# Fitting a minibinder to a PemK/MazF toxin

How does a small helical protein cover a patch of aromatic and aliphatic side chains while accommodating the charges around it? That is the problem posed by our target, a type II toxin-antitoxin system PemK/MazF family toxin from Pseudomonas.

The target sequence: MKKLTTAVDVGQLKQGDIIKLDLDPTVGHEQQDFRPCVVLSVAPWNKAIRGFAFVVPLTNKAHPNPNAEYPALNAEQTDCGIQGTALLDQIRSLDAIGRNGRLVGCVTDQQFIDDLRMAICLIMGVDKSFFAGEES

The starting binder, 69 residues long: QSFKEKIREILLSFFDRIGLSEEDAEELYEYVVEEIDEDPERGRELVMILLQLMYLFLEDPEFREKLRQ

The two are predicted to dock like this:
């Protein structure tokens, strides 16, 4: 794992990278909720925003409001053995440095990234009608 | 105004609003245009996601606190 200590480190992240972050609002040395997340924001965004990246948390636990439509990452779709269900209702822009961010690896199967992007668009209600006036 | 021109205007406005450079906005715009040219459907999905991320980013208390510094 590589510790993310500078804005340059965060700016080198790309969509599909897997990082571990402290996700609780209250942080201490004994804090144990250090969870894998998939980076959603693309590399030019990460470079420009200097230390912030959009992430989707992964969980192996049953969600209180489960949705079978959330993409599930399998270990073989990564270079690092991480797995879990992408919690699309918990997408956040996070200060990766301030949350003790560590680069673990990346998603290697583009199909998961494509499924993730499609699922986000469906959940957020964004569709092609959003652009209907752009062609006039 | 073409679709690409509107995207550029949105990205420039967003970066200006949060105090980031026009150069960085144009770099992101070029990435988006390349994605659109490679695969229009995937490019439109990227644009939709970016619009939502911009909205969420502006409402993020963690970012607002950092921006004040």
């Amino acid at each position: 794992m590589k510790k993310l200590t500078t804005a340059v480190d965060v700016g080198q992240l790309k969509q599909g990278d897997i990082i571990k972050l402290d996700l609780d609002p209250t942080v201490g040395h004994e804090q144990q909720d250090f969870r894998p997340c998939v980076v959603l924001s693309v590399a030019p965004w990460n470079k420009a925003i200097r230390g912030f990246a959009f992430v989707v948390p992964l969980t192996n636990k049953a969600h209180p409001n489960p949705n079978a439509e959330y993409p599930a990452l399998n270990a073989e779709q990564t270079d690092c053995g991480i797995q879990g269900t992408a919690l699309l209702d918990q997408i956040r822009s996070l200060d990766a440095i301030g949350r003790n961010g560590r680069l673990v690896g990346c998603v290697t199967d583009q199909q998961f990234i494509d499924d993730l992007r499609m699922a986000i668009c469906l959940i957020m209600g964004v569709d092609k009608s959003f652009f209907a006036g752009e062609e006039s | 105004q073409s679709f690409k021109e509107k995207i550029r205007e949105i990205l420039l406005s967003f970066f200006d609003r949060i105090g980031l450079s026009e150069e960085d906005a144009e770099e992101l715009y070029e990435y988006v245009v390349e994605e659109i040219d490679e695969d229009p459907e995937r490019g439109r999905e990227l644009v939709m996601i970016l619009l939502q991320l911009m909205y969420l980013f502006l409402e993020d208390p963690e970012f607002r606190e950092k921006l004040r510094q």

Structures and outcomes alike are computed rather than measured, with each effect coming from a comparison of predicted interfaces. Every step modifies the best design so far, the incumbent, and only swaps that improve on it are carried forward.

## 1. E62->I

Binder E62, in helix 4, touches target F52, hydrogen-bonds to the backbone of D95 and forms a salt bridge with R99. Should we consider E62->I a downgrade?

No, the prediction is essentially a lateral move. Isoleucine makes no lasting contact, while binder F63 picks up target S93. These polar links appear dispensable.

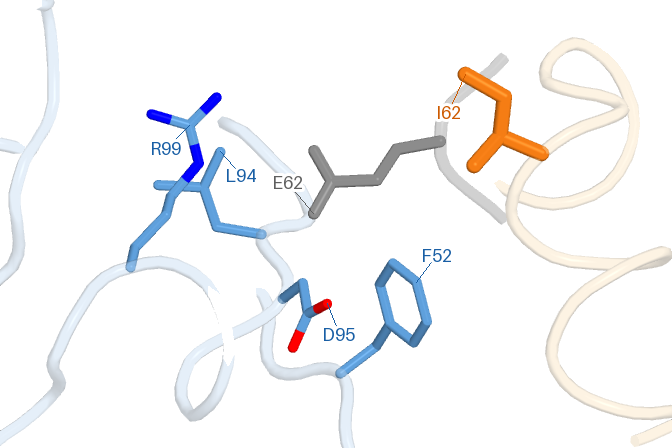
E62->I beside target F52, D95 and R99, with the old side chain gray, the new one orange and target residues blue. These views use one predicted model apiece and draw its polar contacts as dashes; a bond that most other predictions lack is treated as absent in the text.

## 2. F57->W

In helix 3, binder F57 lies against target W45, I49, F52 and F54. Would F57->W be a move backward?

Yes, predicted binding worsens. Tryptophan keeps target I49 and F54 and reaches S93, but loses W45 and F52. The larger ring may fit this space poorly.

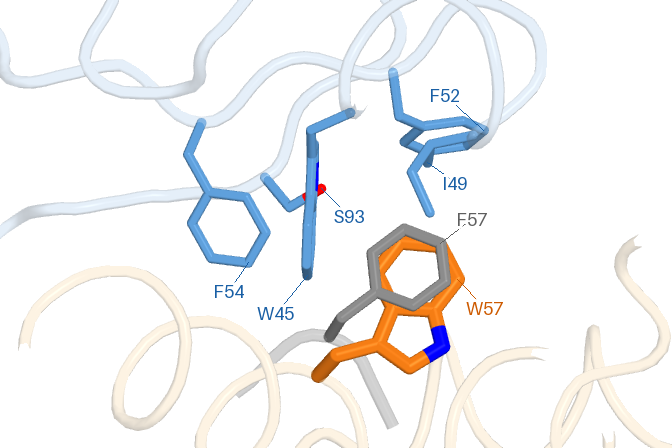
F57->W among target W45, I49, F52, F54 and S93.

## 3. R42->T

Binder R42, in helix 3, forms a salt bridge with target D114 and a backbone hydrogen bond with R117. Does R42->T do anything to binding at all?

Yes, it weakens it in the model, and the binder can no longer be placed reliably. Short, neutral threonine cannot replace the salt bridge, a plausible cause.

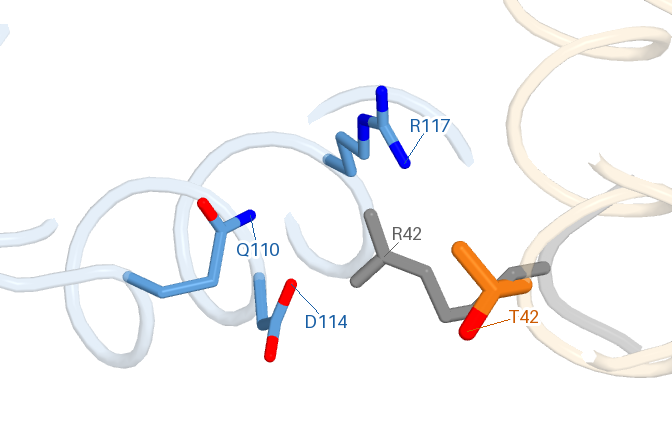
R42->T near target Q110, D114 and R117.

## 4. D24->F + M48->Y

Binder D24, in helix 2, touches target A48, while binder M48, in helix 3, meets target V126 and F131. If we dropped D24->F + M48->Y, would we miss a better binder?

No, it should bind about the same. F24 adds target K47 and Y48 adds target C121 and M124, while binder L50 loses target W45. Touching more residues need not mean fitting better.

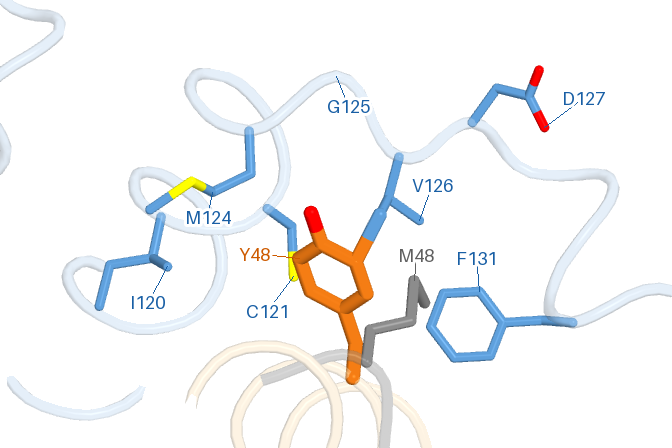
M48->Y beside target C121, M124, V126 and F131.

## 5. M54->I

Binder M54, in helix 3, rests on target W45. Might M54->I be expected to bind more poorly?

No, predicted binding is similar. Isoleucine meets the same tryptophan, suggesting that either nonpolar side chain can cover this part of the ring.

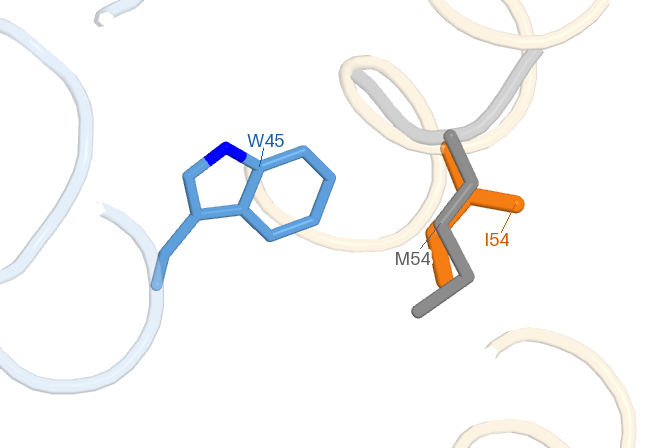
M54->I next to target W45.

## 6. F15->Y + E35->D

Binder F15, in helix 1, touches target A48, and binder E35, in helix 2, pairs with target R117. Does F15->Y + E35->D weaken or strengthen the grip?

It greatly weakens the predicted grip, leaving no dependable binding arrangement. Tyrosine may bury a hydroxyl unfavorably, and the shorter aspartate may fall short of the arginine. We cannot separate the two effects.

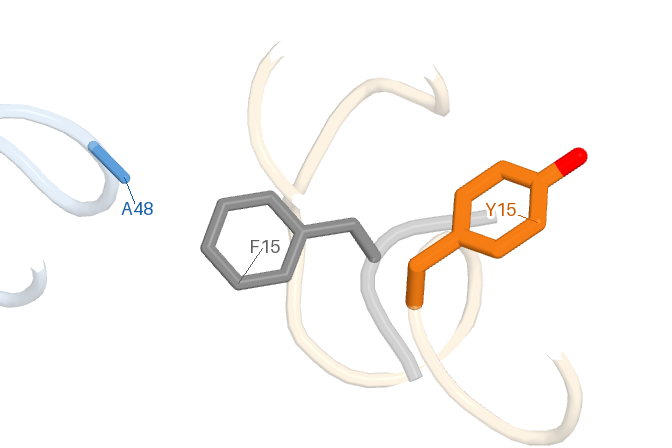
F15->Y next to target A48.

## 7. L50->Y + L53->R

Binder L50 and L53, in helix 3, both contact target W45, and L53 also meets target F54. Is L50->Y + L53->R a downgrade from the incumbent?

Yes, a large predicted downgrade, with the binder's placement uncertain. Burying arginine's charge could be costly, and tyrosine could crowd its neighbors. Either or both may be responsible.

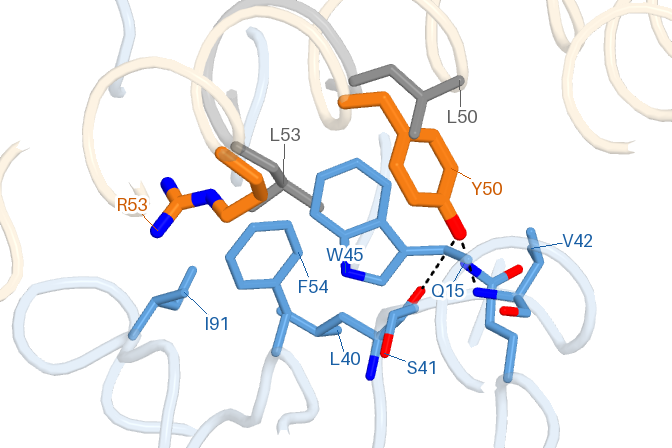
L50->Y + L53->R near target L40, S41, W45 and F54.

## 8. L20->A

Binder L20 reaches from a loop to target I49. Would L20->A set this binder back?

No, the model has it standing still. Alanine only grazes target A48, so the leucine's contact seems to contribute little.

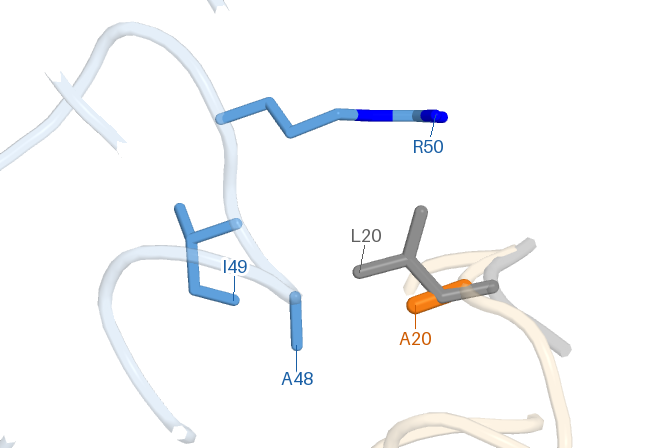
L20->A beside target A48, I49 and R50.

## 9. F57->T

Return to binder F57, whose ring sits among target W45, I49, F52 and F54. Does F57->T make any difference to binding?

Yes, it strengthens predicted binding and gives us a new incumbent. Threonine only brushes target W45 and F54. Elsewhere, binder K6 hydrogen-bonds to the backbone of target F130, and binder V47 settles against that same residue.

The local contacts do not explain the gain. Since tryptophan does worse here, perhaps less bulk lets the whole helix seat better.

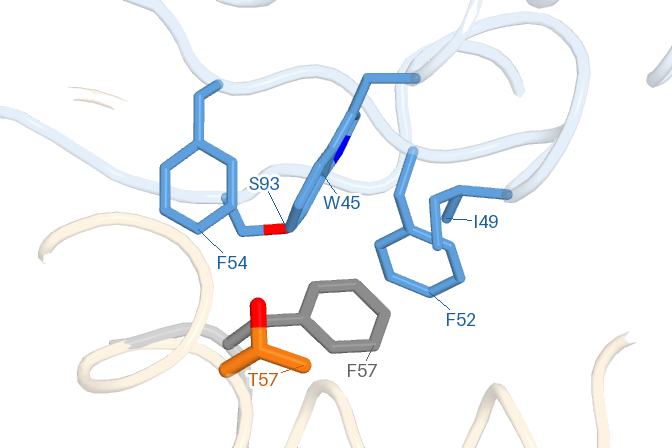
F57->T among target W45, I49, F52 and F54.

## 10. L53->F

Binder L53 now touches target S41, W45 and F54. Suppose I leave out L53->F: would I miss a better binder?

Yes, it is predicted to bind better, and it becomes the incumbent. Phenylalanine keeps those neighbors and adds target L40, although binder F3, V47 and I49 lose contact with target E134, F130 and L40, respectively. The broad ring probably fills this largely nonpolar pocket more fully.

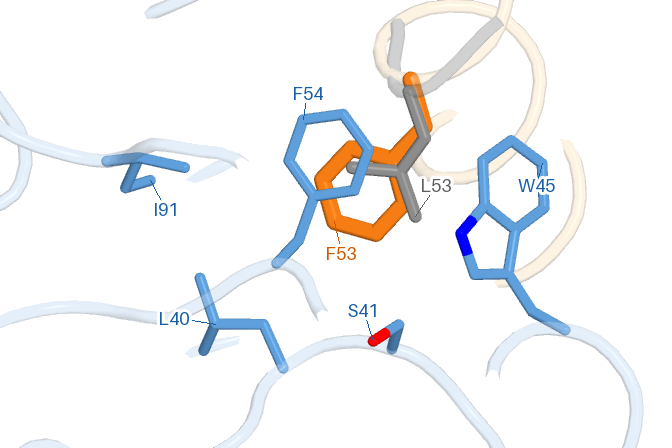
L53->F among target L40, S41, W45 and F54.

## 11. L20->A + I49->V

Binder L20 now skims target A48 and I49. The binder's own I49, in helix 3, lies against target R117, I120 and C121. Might L20->A + I49->V bind more poorly?

Yes, poorer binding is expected. V49 retains only target I120, and A20 grazes target A48. Binder L67 loses target I49, and new contacts do not compensate: binder F15 with target W45, and a salt bridge from binder D24 to target K47. Shortening position 49 is the likelier cause, since L20->A alone is neutral, albeit in an earlier design.

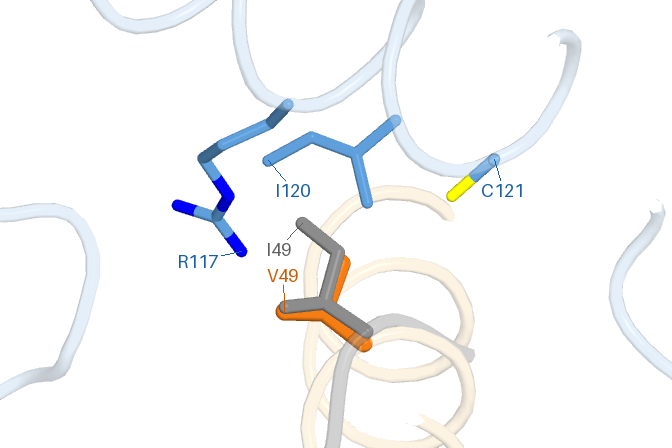
I49->V beside target R117, I120 and C121.

## 12. L28->E

Binder L28, in helix 2, covers target P44. Can you tell me whether L28->E loosens or tightens the grip?

It loosens the modelled grip severely, and no trustworthy placement emerges. Glutamate would presumably have to shed water against a proline ring that offers its charge no partner.

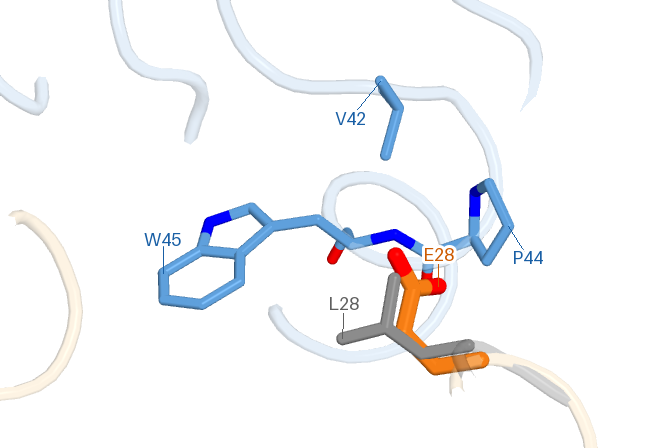
L28->E, laid onto the earlier design's pose, near target V42, P44 and W45.

## 13. M48->F + L56->M

Along helix 3, binder M48 now touches target C121 and F131, and binder L56 touches target F54. Should M48->F + L56->M count as a downgrade?

No, it is a predicted upgrade, and both swaps enter the incumbent. F48 meets target C121, M124 and V126, while M56 keeps target F54 and reaches I91. Better nonpolar packing is plausible at either site, but this step cannot assign the credit.

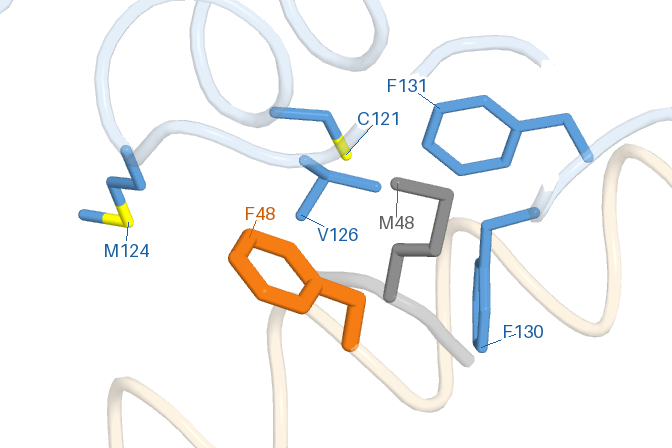
M48->F beside target C121, M124, V126 and F131.

## 14. F15->L

Binder F15 still rests against target A48. Would F15->L lose ground?

Yes, computed binding worsens. Leucine has no persistent target contact, though binder L28 gains target W45. Phenylalanine's reach seems useful opposite so small a residue as alanine.

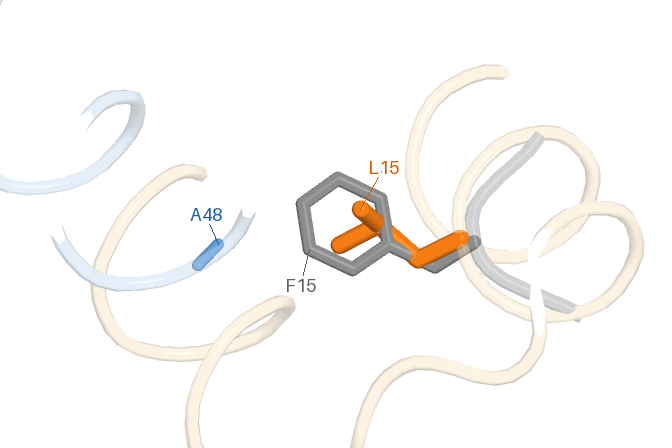
F15->L next to target A48.

## 15. Y31->F

Binder Y31, in helix 2, lies over target V42 and P44. Does Y31->F affect binding at all?

Not really, the prediction is neutral. Phenylalanine keeps both contacts, suggesting that the ring does the packing and the hydroxyl adds little.

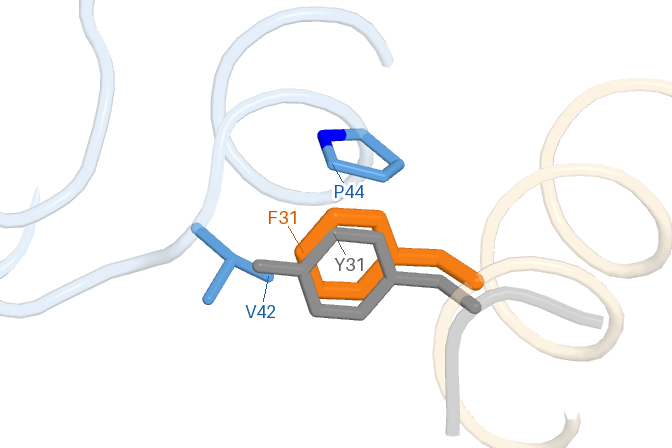
Y31->F beside target V42 and P44.

## 16. F63->Y

Binder F63, in helix 4, contacts target I49 and F52. Would passing over F63->Y cost us a better binder?

No, expected binding is about the same. Tyrosine keeps both neighbors, and binder E62 regains its salt bridge with target R99. As in step 1, that bridge seems to matter little.

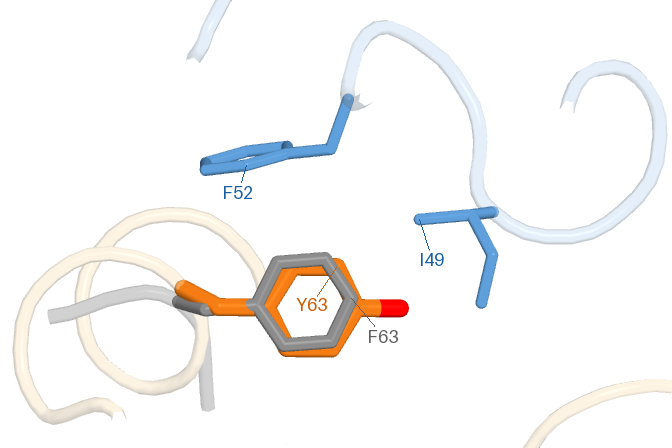
F63->Y beside target I49 and F52.

## 17. E41->I + E45->Q

In helix 3, binder E41 brushes target M118, while binder E45 forms a salt bridge with target R117 and touches C121 and F131. Should we expect poorer binding from E41->I + E45->Q?

No, predicted binding is similar. I41 grazes target F131, and Q45 keeps the packing but loses the salt bridge. That pairing appears optional, unless the swaps offset each other.

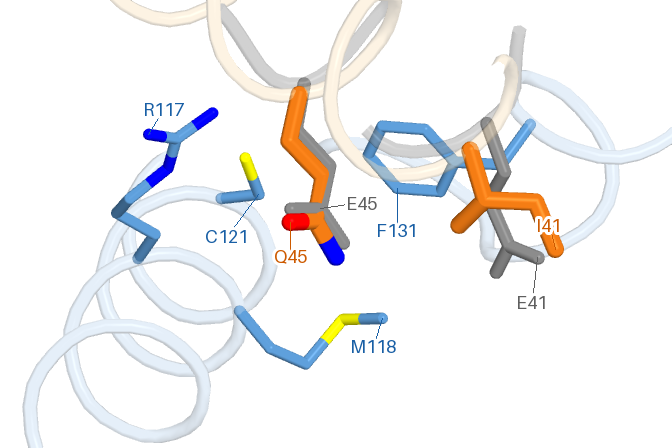
E41->I + E45->Q near target R117, M118, C121 and F131.

## 18. F48->M

Binder F48 sits against target C121, M124 and V126. Does restoring methionine with F48->M weaken or strengthen the grip?

Neither, the predicted grip is essentially unchanged, so F48 stays. Methionine trades target M124 for F131. Because this variant retains binder M56, it points to L56->M as the likely source of the gain in step 13.

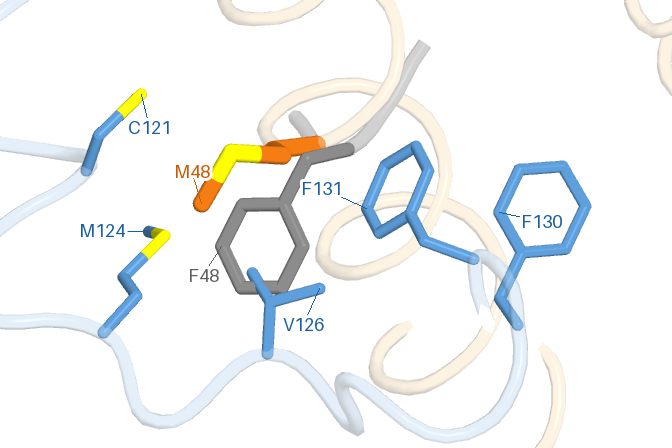
F48->M beside target C121, M124, V126 and F131.

## What this target wants

The best design carries M48->F + L53->F + L56->M + F57->T. It is predicted to bind far better than the start, with a confidently modelled interface.

Its sequence: QSFKEKIREILLSFFDRIGLSEEDAEELYEYVVEEIDEDPERGRELVFILLQFMYMTLEDPEFREKLRQ

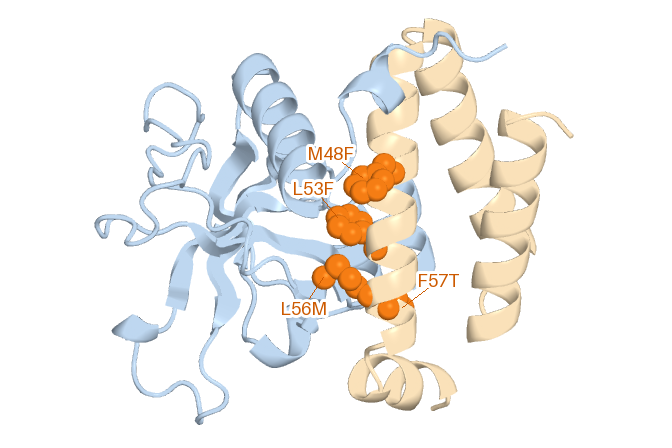
The final complex, with the target pale blue, the binder pale orange and the side chains that differ from the start as orange spheres.

The predictions favor a carefully sized nonpolar face on binder helix 3: phenylalanine at 53 against target L40, W45 and F54, flexible methionine at 56 reaching target I91, and probably isoleucine rather than valine at 49. At 57, they prefer small threonine to either aromatic residue tried.

Around that face, they favor keeping binder F15 against target A48, nonpolar L28 against target P44, and positively charged R42 opposite target D114. Binder positions 20, 31, 48, 54, 62 and 63 tolerate the alternatives tried.

They disfavor a negative charge at binder position 28, extra bulk at 57, and the shorter side chains tried at 15 and 42. They also weigh heavily against F15->Y + E35->D and L50->Y + L53->R, each judged only as a pair.